Client: The target is alkylmercury lyase from Micromonospora sediminimaris, possibly a single domain: MGVSESLLRVVPTVPDWVPAQDAADAAAEVVSAMCPGAGELVACRYAEVTFIDQGVNFEAVGCPVCAAPLDSDWWQERMDDAYATRFATLDAVTPCCSATVSLNDLEYYWPAAFARFELQVRDPGRGWLSPDEAAQVSTVLGITVRQVFSHY

The starting design is an 89-residue minibinder: MSVFDLLTERDRRVLEALLEHLIEAIEKKNYPLAQSIFERYVEYILRALARNGKISEEELERLLKIAEENKDEAFRRFRKVVEERLRRR

Folding the sequences together gives this model.
């Protein structure tokens, strides 16, 4: 089994946030220039908050407060609860330390996210954007961004 | 003619890998991941058809909307088929 598709996914840090069209277009141009060997760049707009997965890079989930590993069954149950709201509510109480956290802020290994918008770069020809590059994209898009790297 | 006959060899290889990883996620009972990969799999097919000139950009937009509107039922049916086949192995 080989990995045949890589996606660099650049998403707003606030899940329900979507950019104005001109900001999205400008950010897409900036990201495209940062990935000159990439296959395809798609600006995706979702009607609802969507889980932005890392594919085969999904290894584990940890508590952002106490760093304890979070059980897969616990995480799936919380995802089911959140999905019943179409991810409008992402709050959960951790079993390890009883912290109230967002599913968007759990320590995913590798990183994952929830978003209504992403700039999706197929076969980007590079690794993660640097902090300076991410800051530039954030400025152009109008919100702090983060990155998910998916392999399938 | 199946939809796969309308795609390039590269696209078929990508779809095969997506499907393999989707089935693996179902086998491991990681259903939120499996549904996310399933949605990617469907989206990939539609975008590949558009890239290969088999549907227009307007048709792509319409089909993406239909896929989004029906994603839960489609995933549930797919998951049921996969789980039934896994029980037979």

How does it sit?

Consultant: Every structure and outcome here is computed, and no affinity is measured. The binder's second helix supplies most contacts, running from target W75, Q76 and M79 past D53 to Y152 and E5. Its first helix also reaches target Y152, and its third meets Y83. Each mutant is compared with the parent, the best design so far.

Client: Binder V14 packs against target S4 and E5, and binder Q35 hydrogen-bonds to Y83. Is binding impaired by V14I with Q35E?

Consultant: Yes, it is predicted to be impaired. No reliable pose emerges, so either the added bulk or the new charge could be responsible.

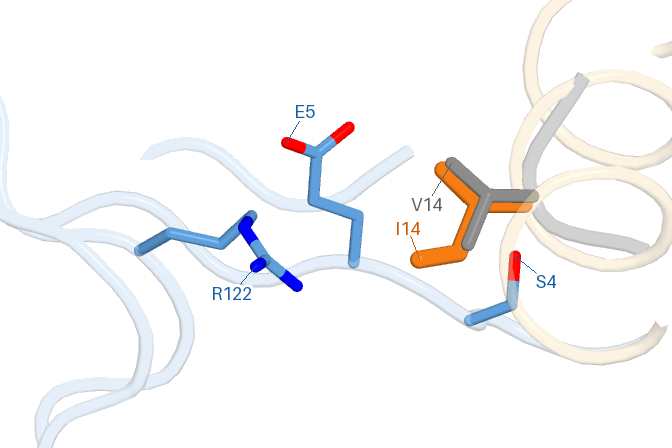
V14I overlaid on the parent's pose near S4, E5 and R122, with the old side chain gray, the new one orange and target residues blue. Only one of the repeated predictions is pictured each time, with dashes for its possible hydrogen bonds; the discussion ignores those that don't recur across predictions.

Client: Binder Y44 rests against target E5, while binder D72 hydrogen-bonds to Y83 and pairs with R86. Should we expect Y44K with D72E to bind worse?

Consultant: Yes, far worse, and its placement is uncertain. Losing the aromatic ring or lengthening the acid may spoil the fit.

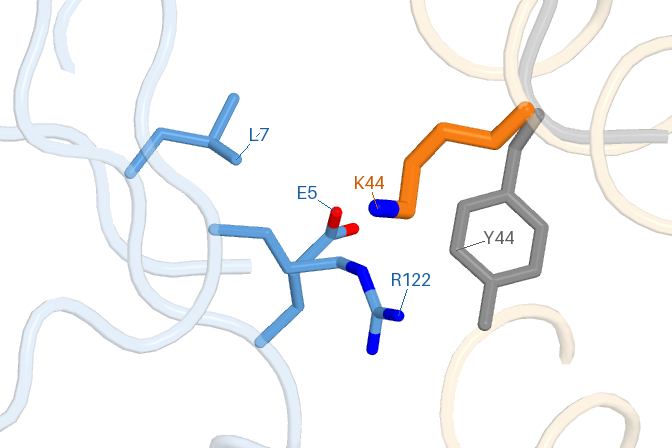
Y44K overlaid on the parent's pose near target E5, L7 and R122.

Client: Binder S36 hydrogen-bonds to target D53 and the F51 backbone; binder E43 has no steady partner. True or false: S36V with E43Y would favor binding.

Consultant: False; it is predicted to disfavor binding strongly. The pose is unresolved, but valine lacks the hydroxyl those bonds need.

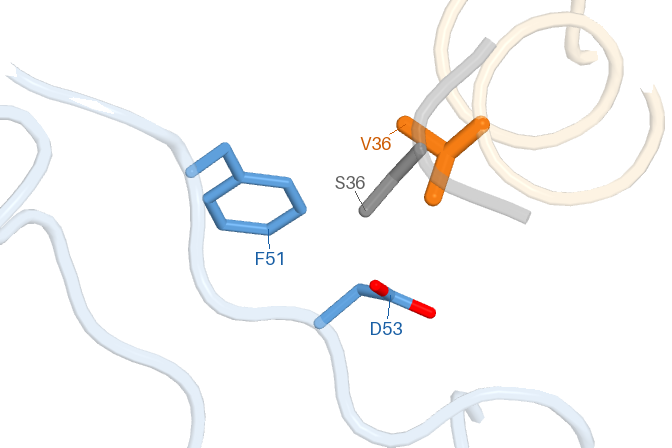
S36V beside target F51 and D53.

Client: Do Q35M and S36F, replacing the polar partners of target Y83 and D53, do anything to binding?

Consultant: Yes, they weaken predicted binding greatly, leaving no dependable pose. Phenylalanine may be too large for serine's site.

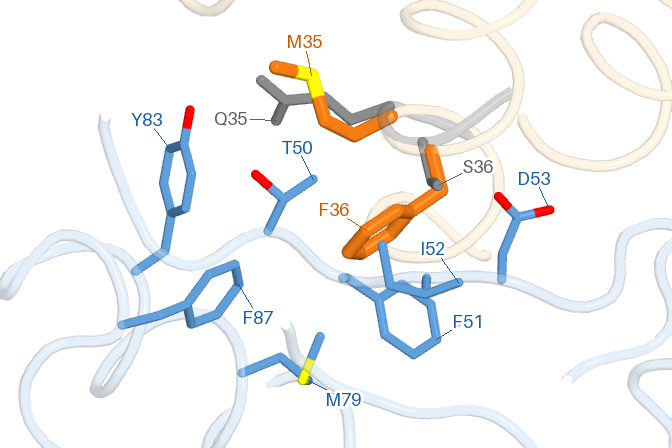
S36F and Q35M overlaid on the parent's pose near target F51, D53 and Y83.

Client: Binder R13 grazes target S4, and binder N30 brushes F58, W75 and Q76. Could R13H with N30Q give a tighter hold?

Consultant: No, the modelled hold is much looser, with no settled pose. Such light contacts don't explain the loss.

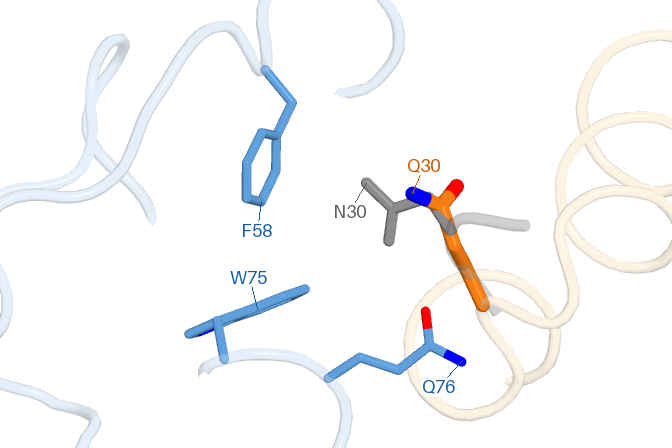
N30Q beside target F58, W75 and Q76.

Client: Binder L18 packs against target Y152. Binder R40 forms a salt bridge with E5, hydrogen-bonds to Q120 and touches L7 and Y152. Determine whether binding rises after L18I with R40H.

Consultant: Yes, predicted binding rises sharply, and this becomes the parent. Both new residues pack against target Y152, and H40 hydrogen-bonds to E5. Compact side chains may fit better around that tyrosine, though neither substitution can take sole credit.

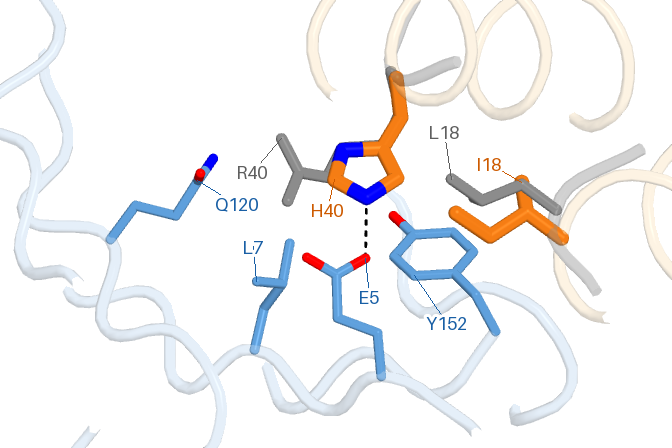
R40H and L18I with target E5, L7, Q120 and Y152.

Client: In this parent, S36 bonds to target D53, and H40 contacts target E5 and Y152. Is binding impaired by S36Y with H40E?

Consultant: Yes, severely, according to the prediction, and no trustworthy pose remains. Tyrosine may crowd target D53, while glutamate could repel E5.

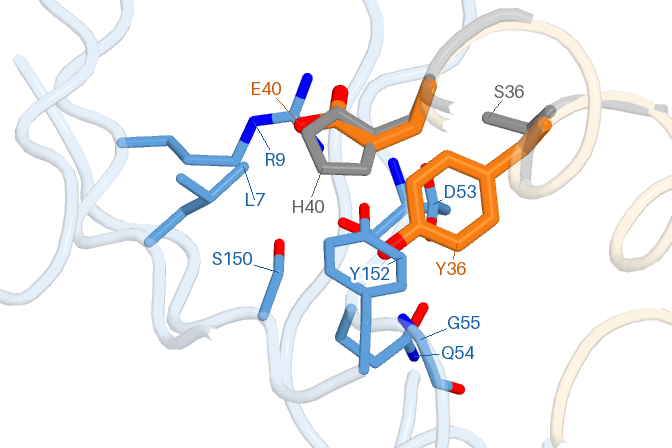
S36Y and H40E overlaid on the parent's pose near target L7, D53 and Y152.

Client: Binder I18 leans on target Y152, and binder E20 now lacks a steady contact. Should we expect I18K with E20R to bind worse?

Consultant: Yes, far worse. The pose is uncertain, but lysine plausibly puts a charge where hydrophobic packing suits better.

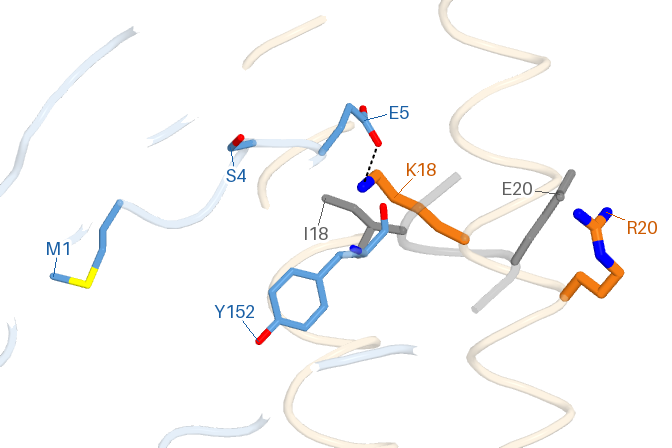
I18K and E20R with target M1, S4, E5 and Y152.

Client: Binder H21 packs against target V56 and Y152, binder S36 bonds to D53, and binder Y44 touches E5. True or false: H21Y, S36A and Y44H together would favor binding.

Consultant: False; they are expected to disfavor it heavily, and give no convincing pose. Alanine removes the hydroxyl, but the other substitutions could contribute.

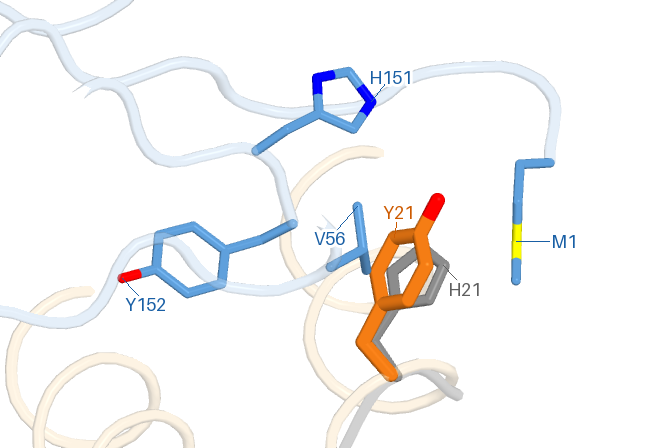
H21Y overlaid on the parent's pose near target V56, H151 and Y152.

Client: Binder P32 nestles against target W75, Q76 and M79. Does P32V do anything to binding when combined with S36T, at the partner of target D53?

Consultant: Yes, predicted binding weakens greatly. V32 keeps only target M79, and T36 touches D53 without hydrogen-bonding. Binder K29 and Y31 lose their backbone bonds to target Q76, and binder L33 leaves F58, although binder D72 regains its bridge to R86. Proline may shape this end of the helix, and threonine's methyl may misalign its hydroxyl.

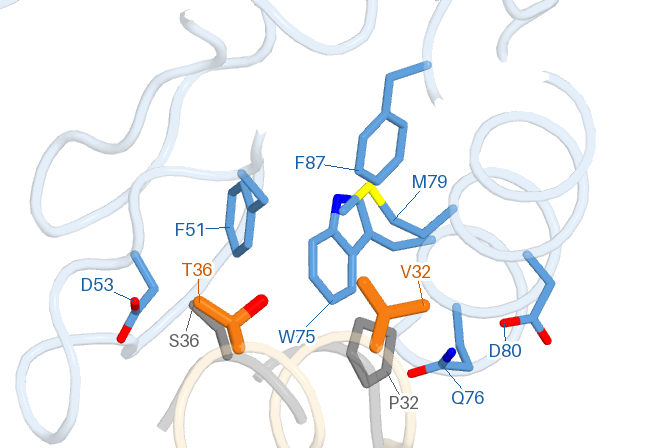
P32V and S36T with target D53, W75, Q76 and M79.

Client: Binder N30 skims target F58, W75 and Q76, and H40 bonds to target E5. Could N30P with H40R tighten the hold?

Consultant: No, the computed hold is far looser, with no clear pose. Proline could distort the loop, and restoring arginine may undo some of the earlier gain.

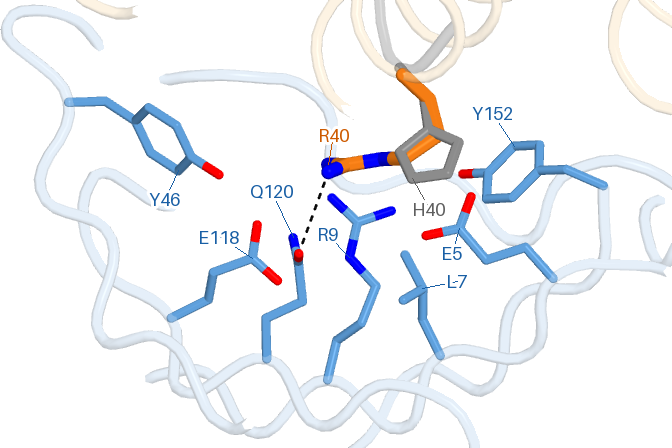
H40R near target E5, L7, Q120 and Y152.

Client: Binder K29 makes a backbone hydrogen bond to target Q76, and binder S36 bonds to D53. Determine whether binding rises after K29S with S36M.

Consultant: No, predicted binding falls steeply, and the placement is unreliable. Serine could keep a backbone bond, so I suspect methionine, which is larger and cannot replace the hydroxyl.

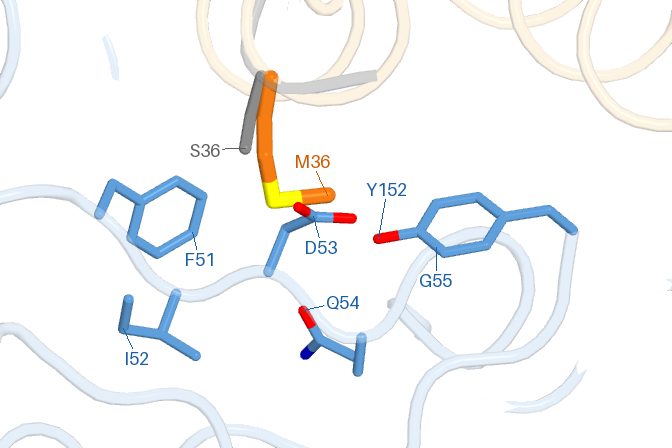
S36M overlaid on the parent's pose near target F51, D53 and Y152.

Client: Binder Q35 hydrogen-bonds to target Y83, and binder N52 has no lasting contact. Is binding impaired by Q35R with N52D?

Consultant: Not at all; it is predicted to be enhanced, and both substitutions carry forward. R35 packs against target Y83, and binder D72 pairs with R86 again. Arginine may suit an aromatic ring near the acidic target D80, though D52, still without a partner, could help indirectly.

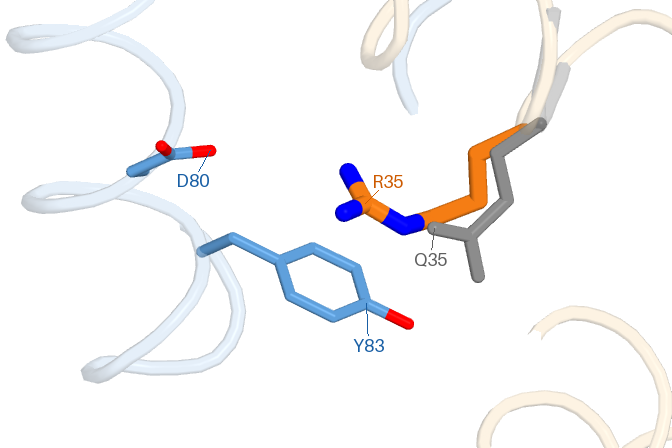
Q35R beside target D80 and Y83.

Client: Binder R35 lies against target Y83, binder I37 against Y152, and binder R47 just reaches V42. Should we expect R35I, I37M and R47W together to bind worse?

Consultant: Yes, worse than the parent. M37 keeps target Y152, and W47 packs against target E40 and R122, hydrogen-bonding to the former. However, I35 scarcely reaches target Y83, and binder R51 and D72 lose their salt bridges. Those losses probably outweigh the tryptophan's contacts.

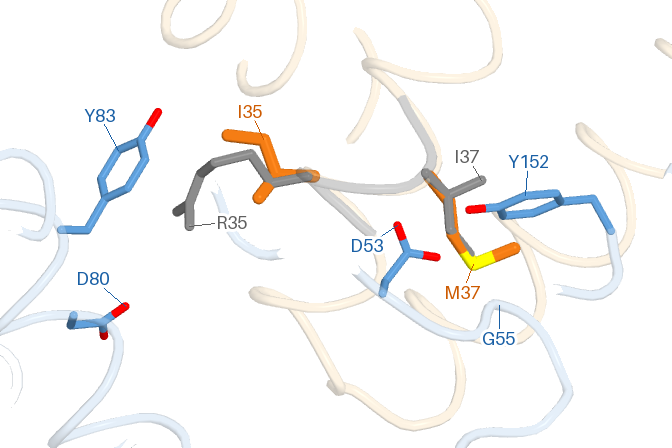
I37M and R35I with target D53, D80, Y83 and Y152.

Client: Binder H21 touches target V56 and Y152, binder L22 has no steady partner, and binder E39 grazes Y83. True or false: H21N, L22A and E39A would favor binding.

Consultant: True, as predicted, making this the new parent. N21 keeps both contacts, and neither alanine engages the target steadily. Smaller side chains may ease the fit, but the contacts offer no clear explanation.

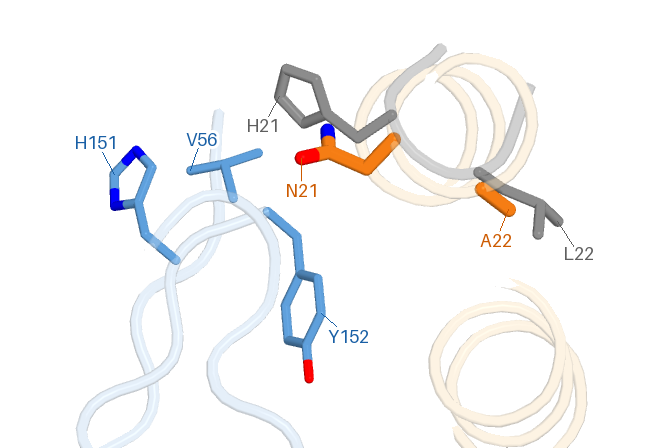
H21N and L22A with target V56, H151 and Y152.

Client: Binder V14 now packs against target V3, and H40 contacts target E5 and Y152. Does V14Y with H40R do anything to binding?

Consultant: Yes, it weakens predicted binding. Y14 adds target S4, E5 and a hydrogen bond to D123. R40 recovers its original contacts, and R35 bridges to target D80. The added contacts don't explain the decline, though both mutants restoring this arginine fare worse, which hints that histidine fits better.

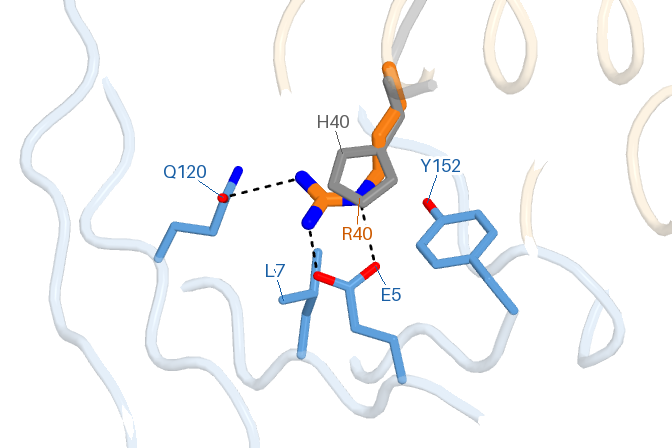
H40R with target E5, L7, Q120 and Y152.

Client: Which design is best overall?

Consultant: The one carrying L18I, H21N, L22A, Q35R, E39A, R40H and N52D, with a confidently modelled interface and far better predicted binding than the start: MSVFDLLTERDRRVLEAILENAIEAIEKKNYPLARSIFAHYVEYILRALARDGKISEEELERLLKIAEENKDEAFRRFRKVVEERLRRR

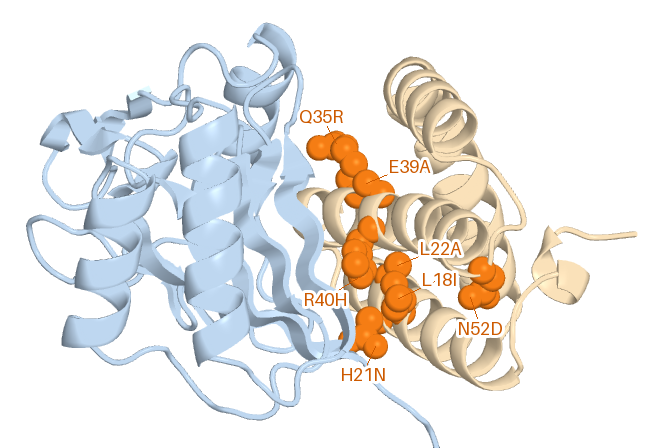
The final complex, with the target pale blue, the binder pale orange and the changed side chains as orange spheres.

Client: What does this target want from a binder?

Consultant: The predictions favor a small hydrogen-bonding serine at binder position 36, facing target D53 and F51, and proline at 32 against target W75, Q76 and M79. Around target Y152, they favor isoleucines at 18 and 37, asparagine at 21, and histidine at 40, which also bonds to E5. Target Y83 appears to suit binder R35 and D72, and target E5 the ring of binder Y44.

They argue against replacing S36, putting charge at 18 or acid at 40, and trading salt bridges for bulk. Since every mutant combines substitutions, these preferences remain inferences.